Side-chain swaps in a nanobody directed at a thioesterase domain

The site considered here, on a thioesterase domain-containing protein from Hyphomicrobiales, poses a problem of mixed chemistry. A helix presents small hydroxyl-bearing and apolar side chains among aromatic ones, a neighbouring strand offers an exposed backbone edge, and charged residues lie around the margin. A binder must cover the apolar surface without crowding it or leaving buried polar groups unpaired. All effects on binding described below, like the structures themselves, come from a structure prediction model and not from experiment.

Target sequence: MAERSMNEVTRTVEMNVPFRDVDMNGQVFLGSYISYAESVLATFWSSRPQLEDEPLYIASKLTCILHRPLHYDERVVFTASVDKIGVRSVGFIIAADIGDERSAEVEIILQARSREDRSPVPLPEDTRDWLYGFVD

Starting nanobody sequence: QVQLQESGGGLVQPGGSLRLSCAASGSSLSIDIMGWYRQVPGKERELVATISSNGMKSFADSARGRFTISRGNAKNTVYLQMNNLKPEDTAVYYCWSRLNDPRRTQTWGQGTQVTVSS

A model of the two together, with the target as the first chain:
Amino acid sequence: MAERSMNEVTRTVEMNVPFRDVDMNGQVFLGSYISYAESVLATFWSSRPQLEDEPLYIASKLTCILHRPLHYDERVVFTASVDKIGVRSVGFIIAADIGDERSAEVEIILQARSREDRSPVPLPEDTRDWLYGFVD
Amino acid sequence: QVQLQESGGGLVQPGGSLRLSCAASGSSLSIDIMGWYRQVPGKERELVATISSNGMKSFADSARGRFTISRGNAKNTVYLQMNNLKPEDTAVYYCWSRLNDPRRTQTWGQGTQVTVSS
Repeated sequence: MAERSMNEVTRTVEMNVPFRDVDMNGQVFLGSYISYAESVLATFWSSRPQLEDEPLYIASKLTCILHRPLHYDERVVFTASVDKIGVRSVGFIIAADIGDERSAEVEIILQARSREDRSPVPLPEDTRDWLYGFVD
Repeated sequence: QVQLQESGGGLVQPGGSLRLSCAASGSSLSIDIMGWYRQVPGKERELVATISSNGMKSFADSARGRFTISRGNAKNTVYLQMNNLKPEDTAVYYCWSRLNDPRRTQTWGQGTQVTVSS
């Protein structure tokens, strides 16, 4: 019980779209979806205890699918999930929803690299086990 | 090195409100996320709420709807507004932060006591 409280993962975050993120067409700037997805991942990782020798995670692919634009002051809920887990990589999907309507999906593939020499390394076993809890 | 200083704890009656503050100082490194955890003696710390640098917020189920989280004007201060407080909210509340560095270094404040009792 206590361990679960400390390690509880909040996969969802919420935000009202700020005026600064909206372009002249009334739509969120394309680049803002990337920034949102990175912020959601940061929140997702915040619930994980830091391992002493956790590898670096470097993005190697980013894909954004837009179904409808986000507009100023809409309340959007972002949900992170793990799409796939490789030997040296992990893919995340960040879904953006307004109510029950899907607005966007952002895929981010992270590659694990050694902190010492940046060579590819396998995901640590504890990290793999943790990530499996969030596969949809 | 980031240092976190909490304030605003105290004794409050059930149904009351408190506002906790946390000020970050020390390092020039960017802070990714700030937030609050709480701990009841003999139990593990639990997440209460977080706020990212771009304003995205998350809440534990126990806090959702009663607590709000915000950043101060200087952006180095985070507030937790706690409304409709209950005895089960009694705990030491810790400010927490994660730096935008490769190791995702976490930093904790010293804690501030919140006691909800009649």

Residues are numbered sequentially along each chain, without an antibody numbering scheme. In the starting model, the binder's CDR2 places Met56 among target Val13, Met15, Tyr36, Val40 and Phe78, while binder Lys57 pairs its backbone with that of target Glu14. Ile33 of CDR1 and Trp96 and Arg98 of CDR3 lie along the target helix between Ala42 and Ser46. Every swap is made in the binder, and each variant is compared with the template, the best design up to that point.

1. With S52L, predicted binding is unchanged. Ser52 in CDR2 only grazes target Ser39, whereas leucine rests against it. Elsewhere, binder Ile33 loses contact with target Ala42 and Thr43, and binder Met56 with target Val40. The larger side chain appears to gain its contact at its neighbours' expense, and the starting design remains the template.

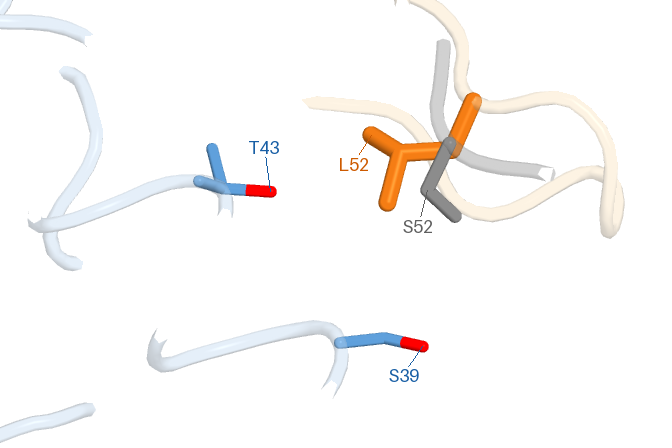
S52L beside target Ser39 and Thr43, with the old side chain in gray, the new one in orange and target residues in blue. Throughout, dashed lines are the polar contacts of just the one model drawn; the description keeps to bonds found in a majority of the models.

2. I33H is predicted to weaken binding. Ile33 in CDR1 lies against Ala42 and Thr43 of the target helix, but with histidine the model cannot place the binder reliably. A broad, polar imidazole ring probably suits the methyl groups of this patch less well than an aliphatic side chain does. Isoleucine stays.

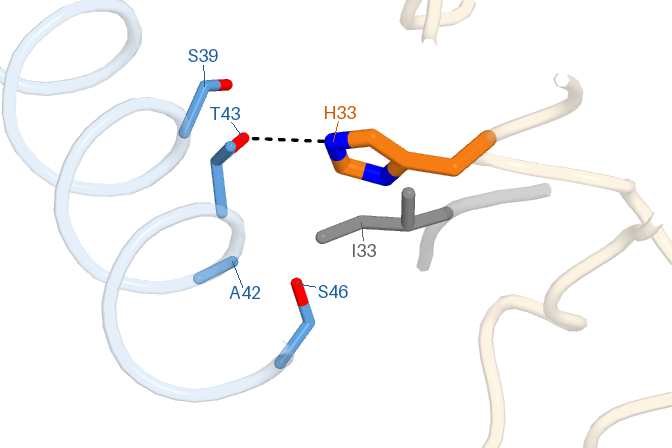
I33H with target Ser39, Ala42, Thr43 and Ser46.

3. G55S leaves predicted binding much as it was. Gly55 in CDR2 brushes target Glu14, and serine extends this faint contact to Met15 without forming a hydrogen bond to either. Binder Arg103 also ceases to sit near the like charge of target Arg115, with no evident benefit. The swap is not kept.

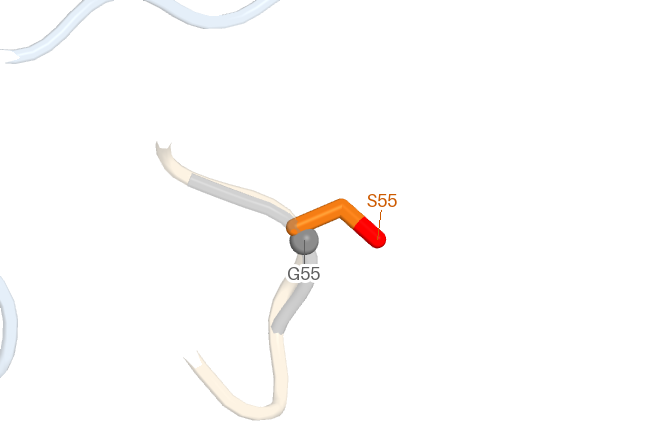
G55S, with no target residue close enough to be drawn.

4. For T50A/W96R, predicted binding is sharply reduced. In the template, Thr50 of CDR2 is at the edge of contact with target Thr43, and Trp96 of CDR3 lies against target Ser46. The variant yields no dependable bound structure. Exchanging an interfacial indole for a charged group that is costly to desolvate is a plausible cause, but neither swap is tested alone. Both are discarded.

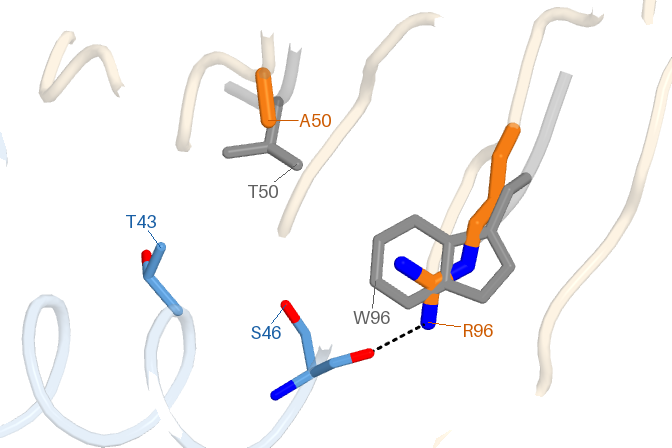
T50A/W96R with target Thr43 and Ser46.

5. S58F lowers predicted binding. Ser58 in CDR2 sits lightly against target Val9, Thr10, Thr12, Val13 and Thr43, and the position of the binder becomes uncertain once phenylalanine replaces it. Such loose contacts can suggest a cavity waiting to be filled, but here they more likely mark a space too narrow for a ring. Serine is retained.

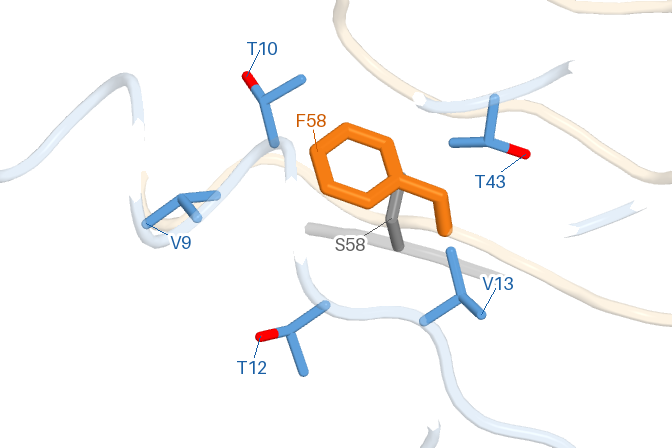
S58F among target Val9, Thr10, Thr12, Val13 and Thr43.

6. R103S makes no appreciable difference to predicted binding. Arg103 in CDR3 donates a hydrogen bond to the backbone of target Glu52, but also approaches the positive charge of target Arg115. Serine makes no persistent contact with the target. The lost bond and the relieved repulsion may cancel, or both may matter little, and the template stands.

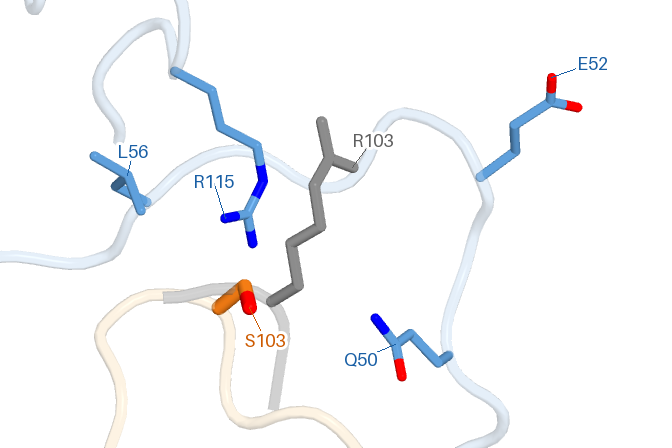
R103S near target Gln50, Glu52, Leu56 and Arg115.

7. M56I/R103Y is predicted to weaken binding greatly. The swaps alter both the CDR2 methionine lodged in the target's hydrophobic pocket and the CDR3 arginine bonded to the backbone of target Glu52, and no credible complex emerges. Isoleucine is shorter than methionine and branches near the backbone, so it may fail to reach into the pocket. Since position 103 has already tolerated serine, M56I is the likelier cause, although the pair does not isolate it. Neither swap is adopted.

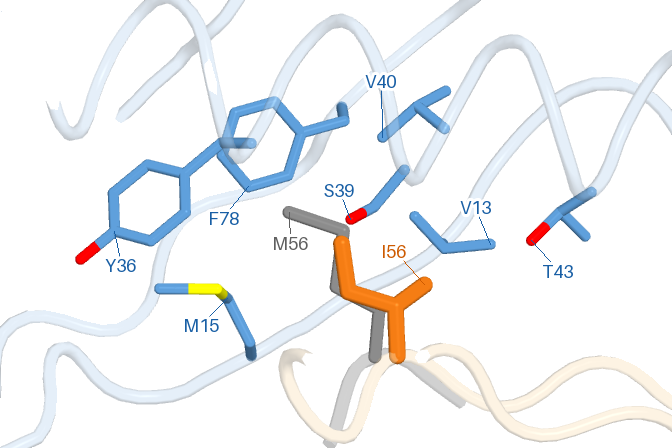
M56I at target Val13, Met15, Tyr36, Ser39, Val40, Thr43 and Phe78.

8. With N54L/Q106H, predicted binding is improved. Asn54 in CDR2 forms a hydrogen bond to target Ser39, whereas leucine lies across target Ser35, Tyr36 and Ser39. Binder Ser52 takes over the hydrogen bond to Ser39, binder Ser58 settles against target Val9, and binder Arg103 is no longer close to target Arg115. In CDR3, Gln106 skims target Ser46 and Gln50, and histidine skims only Ser46. The contacts point to Leu54, which covers more of the helix while Ser39 keeps a polar partner, but the two swaps are not separated. Both enter the new template.

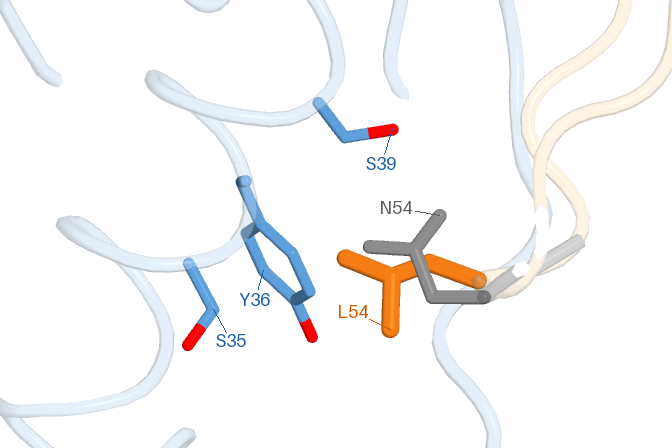
N54L against target Ser35, Tyr36 and Ser39.

9. M56F/S58D brings a large fall in predicted binding. In the template, binder Met56 occupies the hydrophobic pocket, while binder Ser58 rests on target Val9 and hydrogen-bonds to its backbone. The variant cannot be docked with any certainty. A rigid phenyl ring may not follow a pocket that accommodates flexible methionine, and aspartate puts a charge in a confined space while removing a hydroxyl donor. Either could account for the loss, and both are dropped.

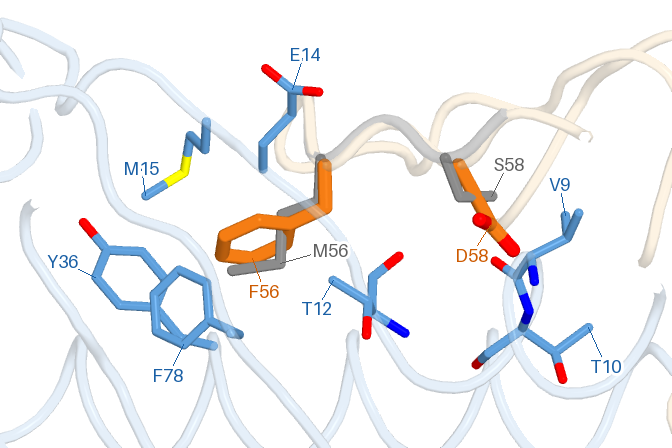
M56F/S58D laid onto the template's pose, with target Val9, Thr10, Thr12, Glu14, Met15, Tyr36 and Phe78.

10. Predicted binding is reduced by K57L. Leucine at this CDR2 position preserves the backbone hydrogen bond that lysine makes with target Glu14. Binder Leu54 gains a backbone hydrogen bond to target Arg20, while binder Ser58 loses its packing against target Val9. These contacts do not clearly explain the decline. A positive side chain may be useful near acidic Glu14, even though lysine forms no modelled salt bridge with it. Lys57 is kept.

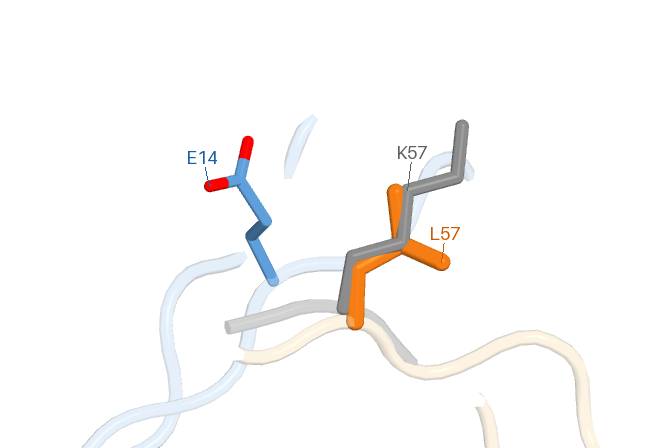
K57L next to target Glu14.

11. K57L/R103Y is also predicted to weaken binding. The backbone bond between binder position 57 and target Glu14 again survives. Binder Arg103 has only a glancing contact with target Gln50 in this template, and tyrosine instead leans on target Arg115. An aromatic ring can pair favourably with arginine, but this contact does not rescue a variant carrying K57L, which is unfavourable by itself. The template is not replaced.

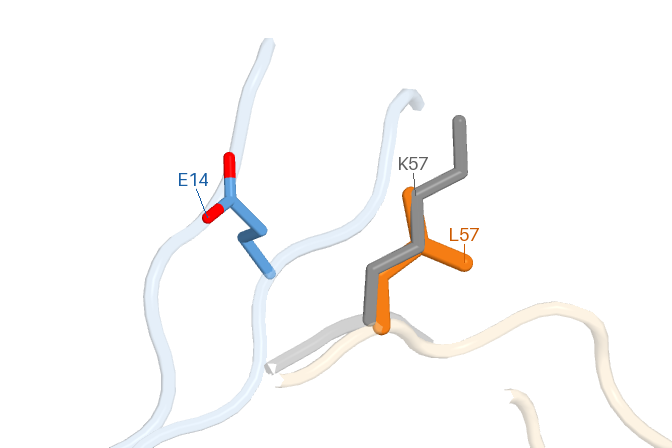
K57L and target Glu14 in the K57L/R103Y variant.

12. R98F is predicted to strengthen binding substantially. Arg98 in CDR3 lies against target Ala42 and hydrogen-bonds to its backbone, whereas phenylalanine rests on target Trp45 and Ser46. Binder Asn100 now covers Ala42 and binder Pro102 meets target Leu56, although framework Arg64 comes near the like charge of target Arg75. The likely explanation is that an aromatic ring fits beside the target tryptophan without the cost of burying a charge, which outweighs the lost hydrogen bond. This single swap is carried into the template.

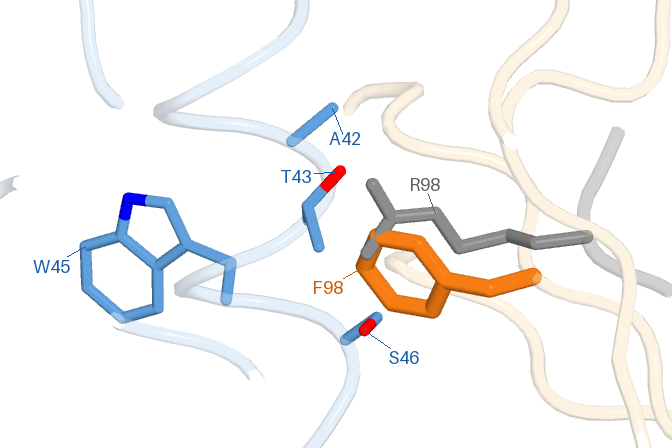
R98F with target Ala42, Thr43, Trp45 and Ser46.

13. On introducing I33V, predicted binding is improved. Valine contacts target Ala42 and Thr43 just as isoleucine does, and binder Pro102 loses its contact with target Leu56, so the contacts alone do not account for the gain. One reading, consistent with the histidine variant, is that this CDR1 position prefers a compact apolar side chain that lets the binder sit close to the helix. Val33 joins the template.

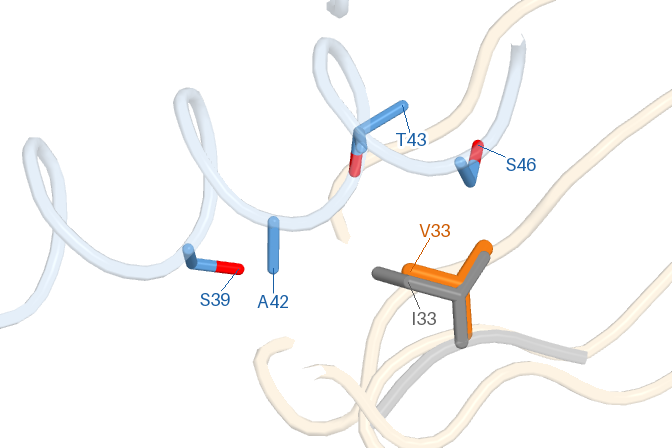
I33V facing target Ser39, Ala42, Thr43 and Ser46.

14. P102D has no clear effect on predicted binding. Both proline and aspartate at this CDR3 position hydrogen-bond to target Arg115 through their backbone. Aspartate adds contact with target Leu56 but makes no salt bridge with Arg115, and framework Asp61 loses its hydrogen bond to the backbone of target Arg4. Placing opposite charges nearby is apparently not enough, and proline remains.

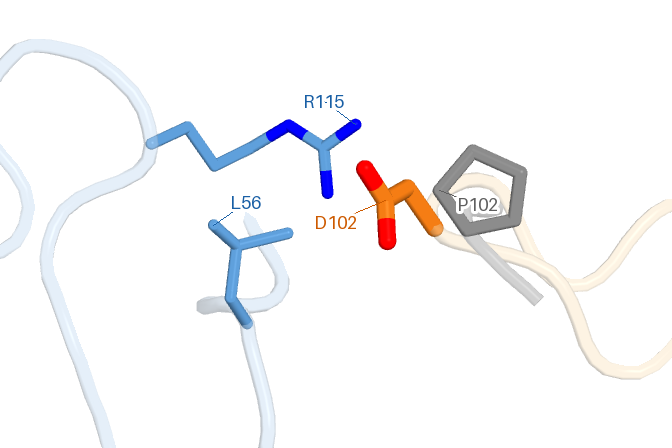
P102D beside target Leu56 and Arg115.

15. Predicted binding is unchanged by R103L/R104K. In this template, Arg103 of CDR3 lies against target Arg115 despite their like charges, whereas leucine leaves it and makes a backbone hydrogen bond to target Gln50. Binder Arg104 contacts target Trp45 and Tyr57 and forms a salt bridge with Glu54, but lysine keeps only the Trp45 contact. Binder Pro102 regains target Leu56. Gains and losses may offset each other, and the pair is set aside.

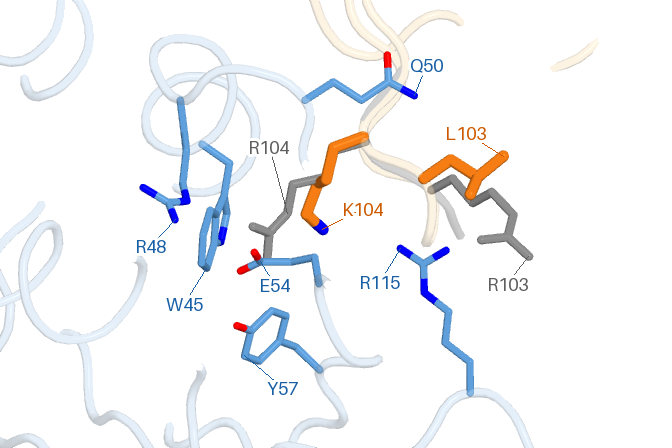
R103L/R104K with target Trp45, Arg48, Gln50, Glu54, Tyr57 and Arg115.

16. F59Y neither raises nor lowers predicted binding noticeably. Phe59 in CDR2 makes a backbone hydrogen bond to target Arg4, while tyrosine lacks that bond and only brushes target Val9. Framework Glu46 is also no longer near the like charge of target Glu3. The added hydroxyl finds no partner on the target, and phenylalanine is retained.

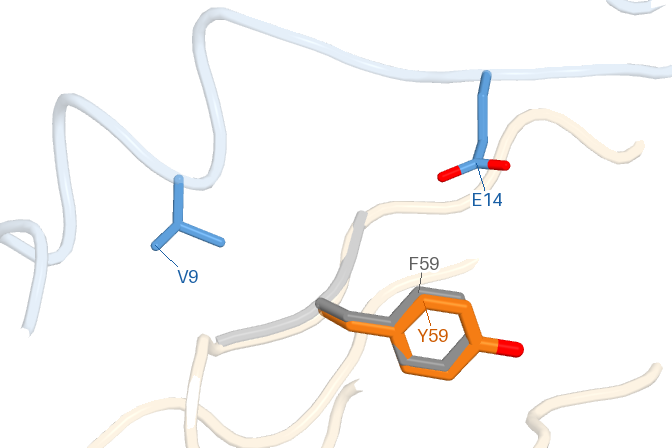
F59Y near target Val9 and Glu14.

The best design overall is the template reached in variant 13, carrying I33V/N54L/R98F/Q106H. Its predicted binding is greatly improved over the start, and its interface is modelled with confidence.

Final nanobody sequence: QVQLQESGGGLVQPGGSLRLSCAASGSSLSIDVMGWYRQVPGKERELVATISSLGMKSFADSARGRFTISRGNAKNTVYLQMNNLKPEDTAVYYCWSFLNDPRRTHTWGQGTQVTVSS

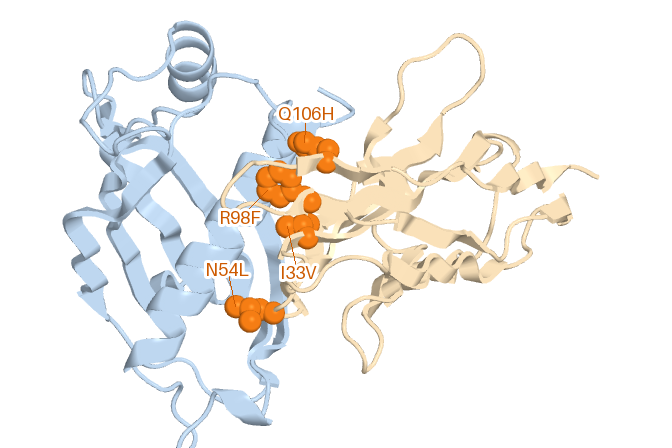
The final complex, with the target in pale blue, the binder in pale orange and the side chains that differ from the start as orange spheres.

The predictions favour a binder that covers the target helix with closely fitted apolar side chains. These are an aromatic ring at position 98 against target Trp45 and Ser46, a small aliphatic residue at 33 against target Ala42 and Thr43, and probably leucine at 54 over target Ser35 and Tyr36, with binder Ser52 supplying the hydrogen bond to target Ser39. Leu54 is supported only together with His106, which in the final model contacts target Ser46 and Gln50 and bonds to the backbone of Arg48. Binder Met56 in the hydrophobic pocket and Trp96 on the helix appear worth preserving, although both are altered only in paired swaps. Lysine is preferred to leucine at 57, beside target Glu14, and a small serine suits 58.

The predictions argue against histidine at 33, a bulky ring at 58 and, less certainly, a charge at 58 or 96 or a branched or aromatic replacement at 56. The swaps tried at 55, 59 and the CDR3 tip from 102 to 104 offer no predicted gain. At this site, the models reward shape and apolar fit along the helix more than changes of charge at its margin.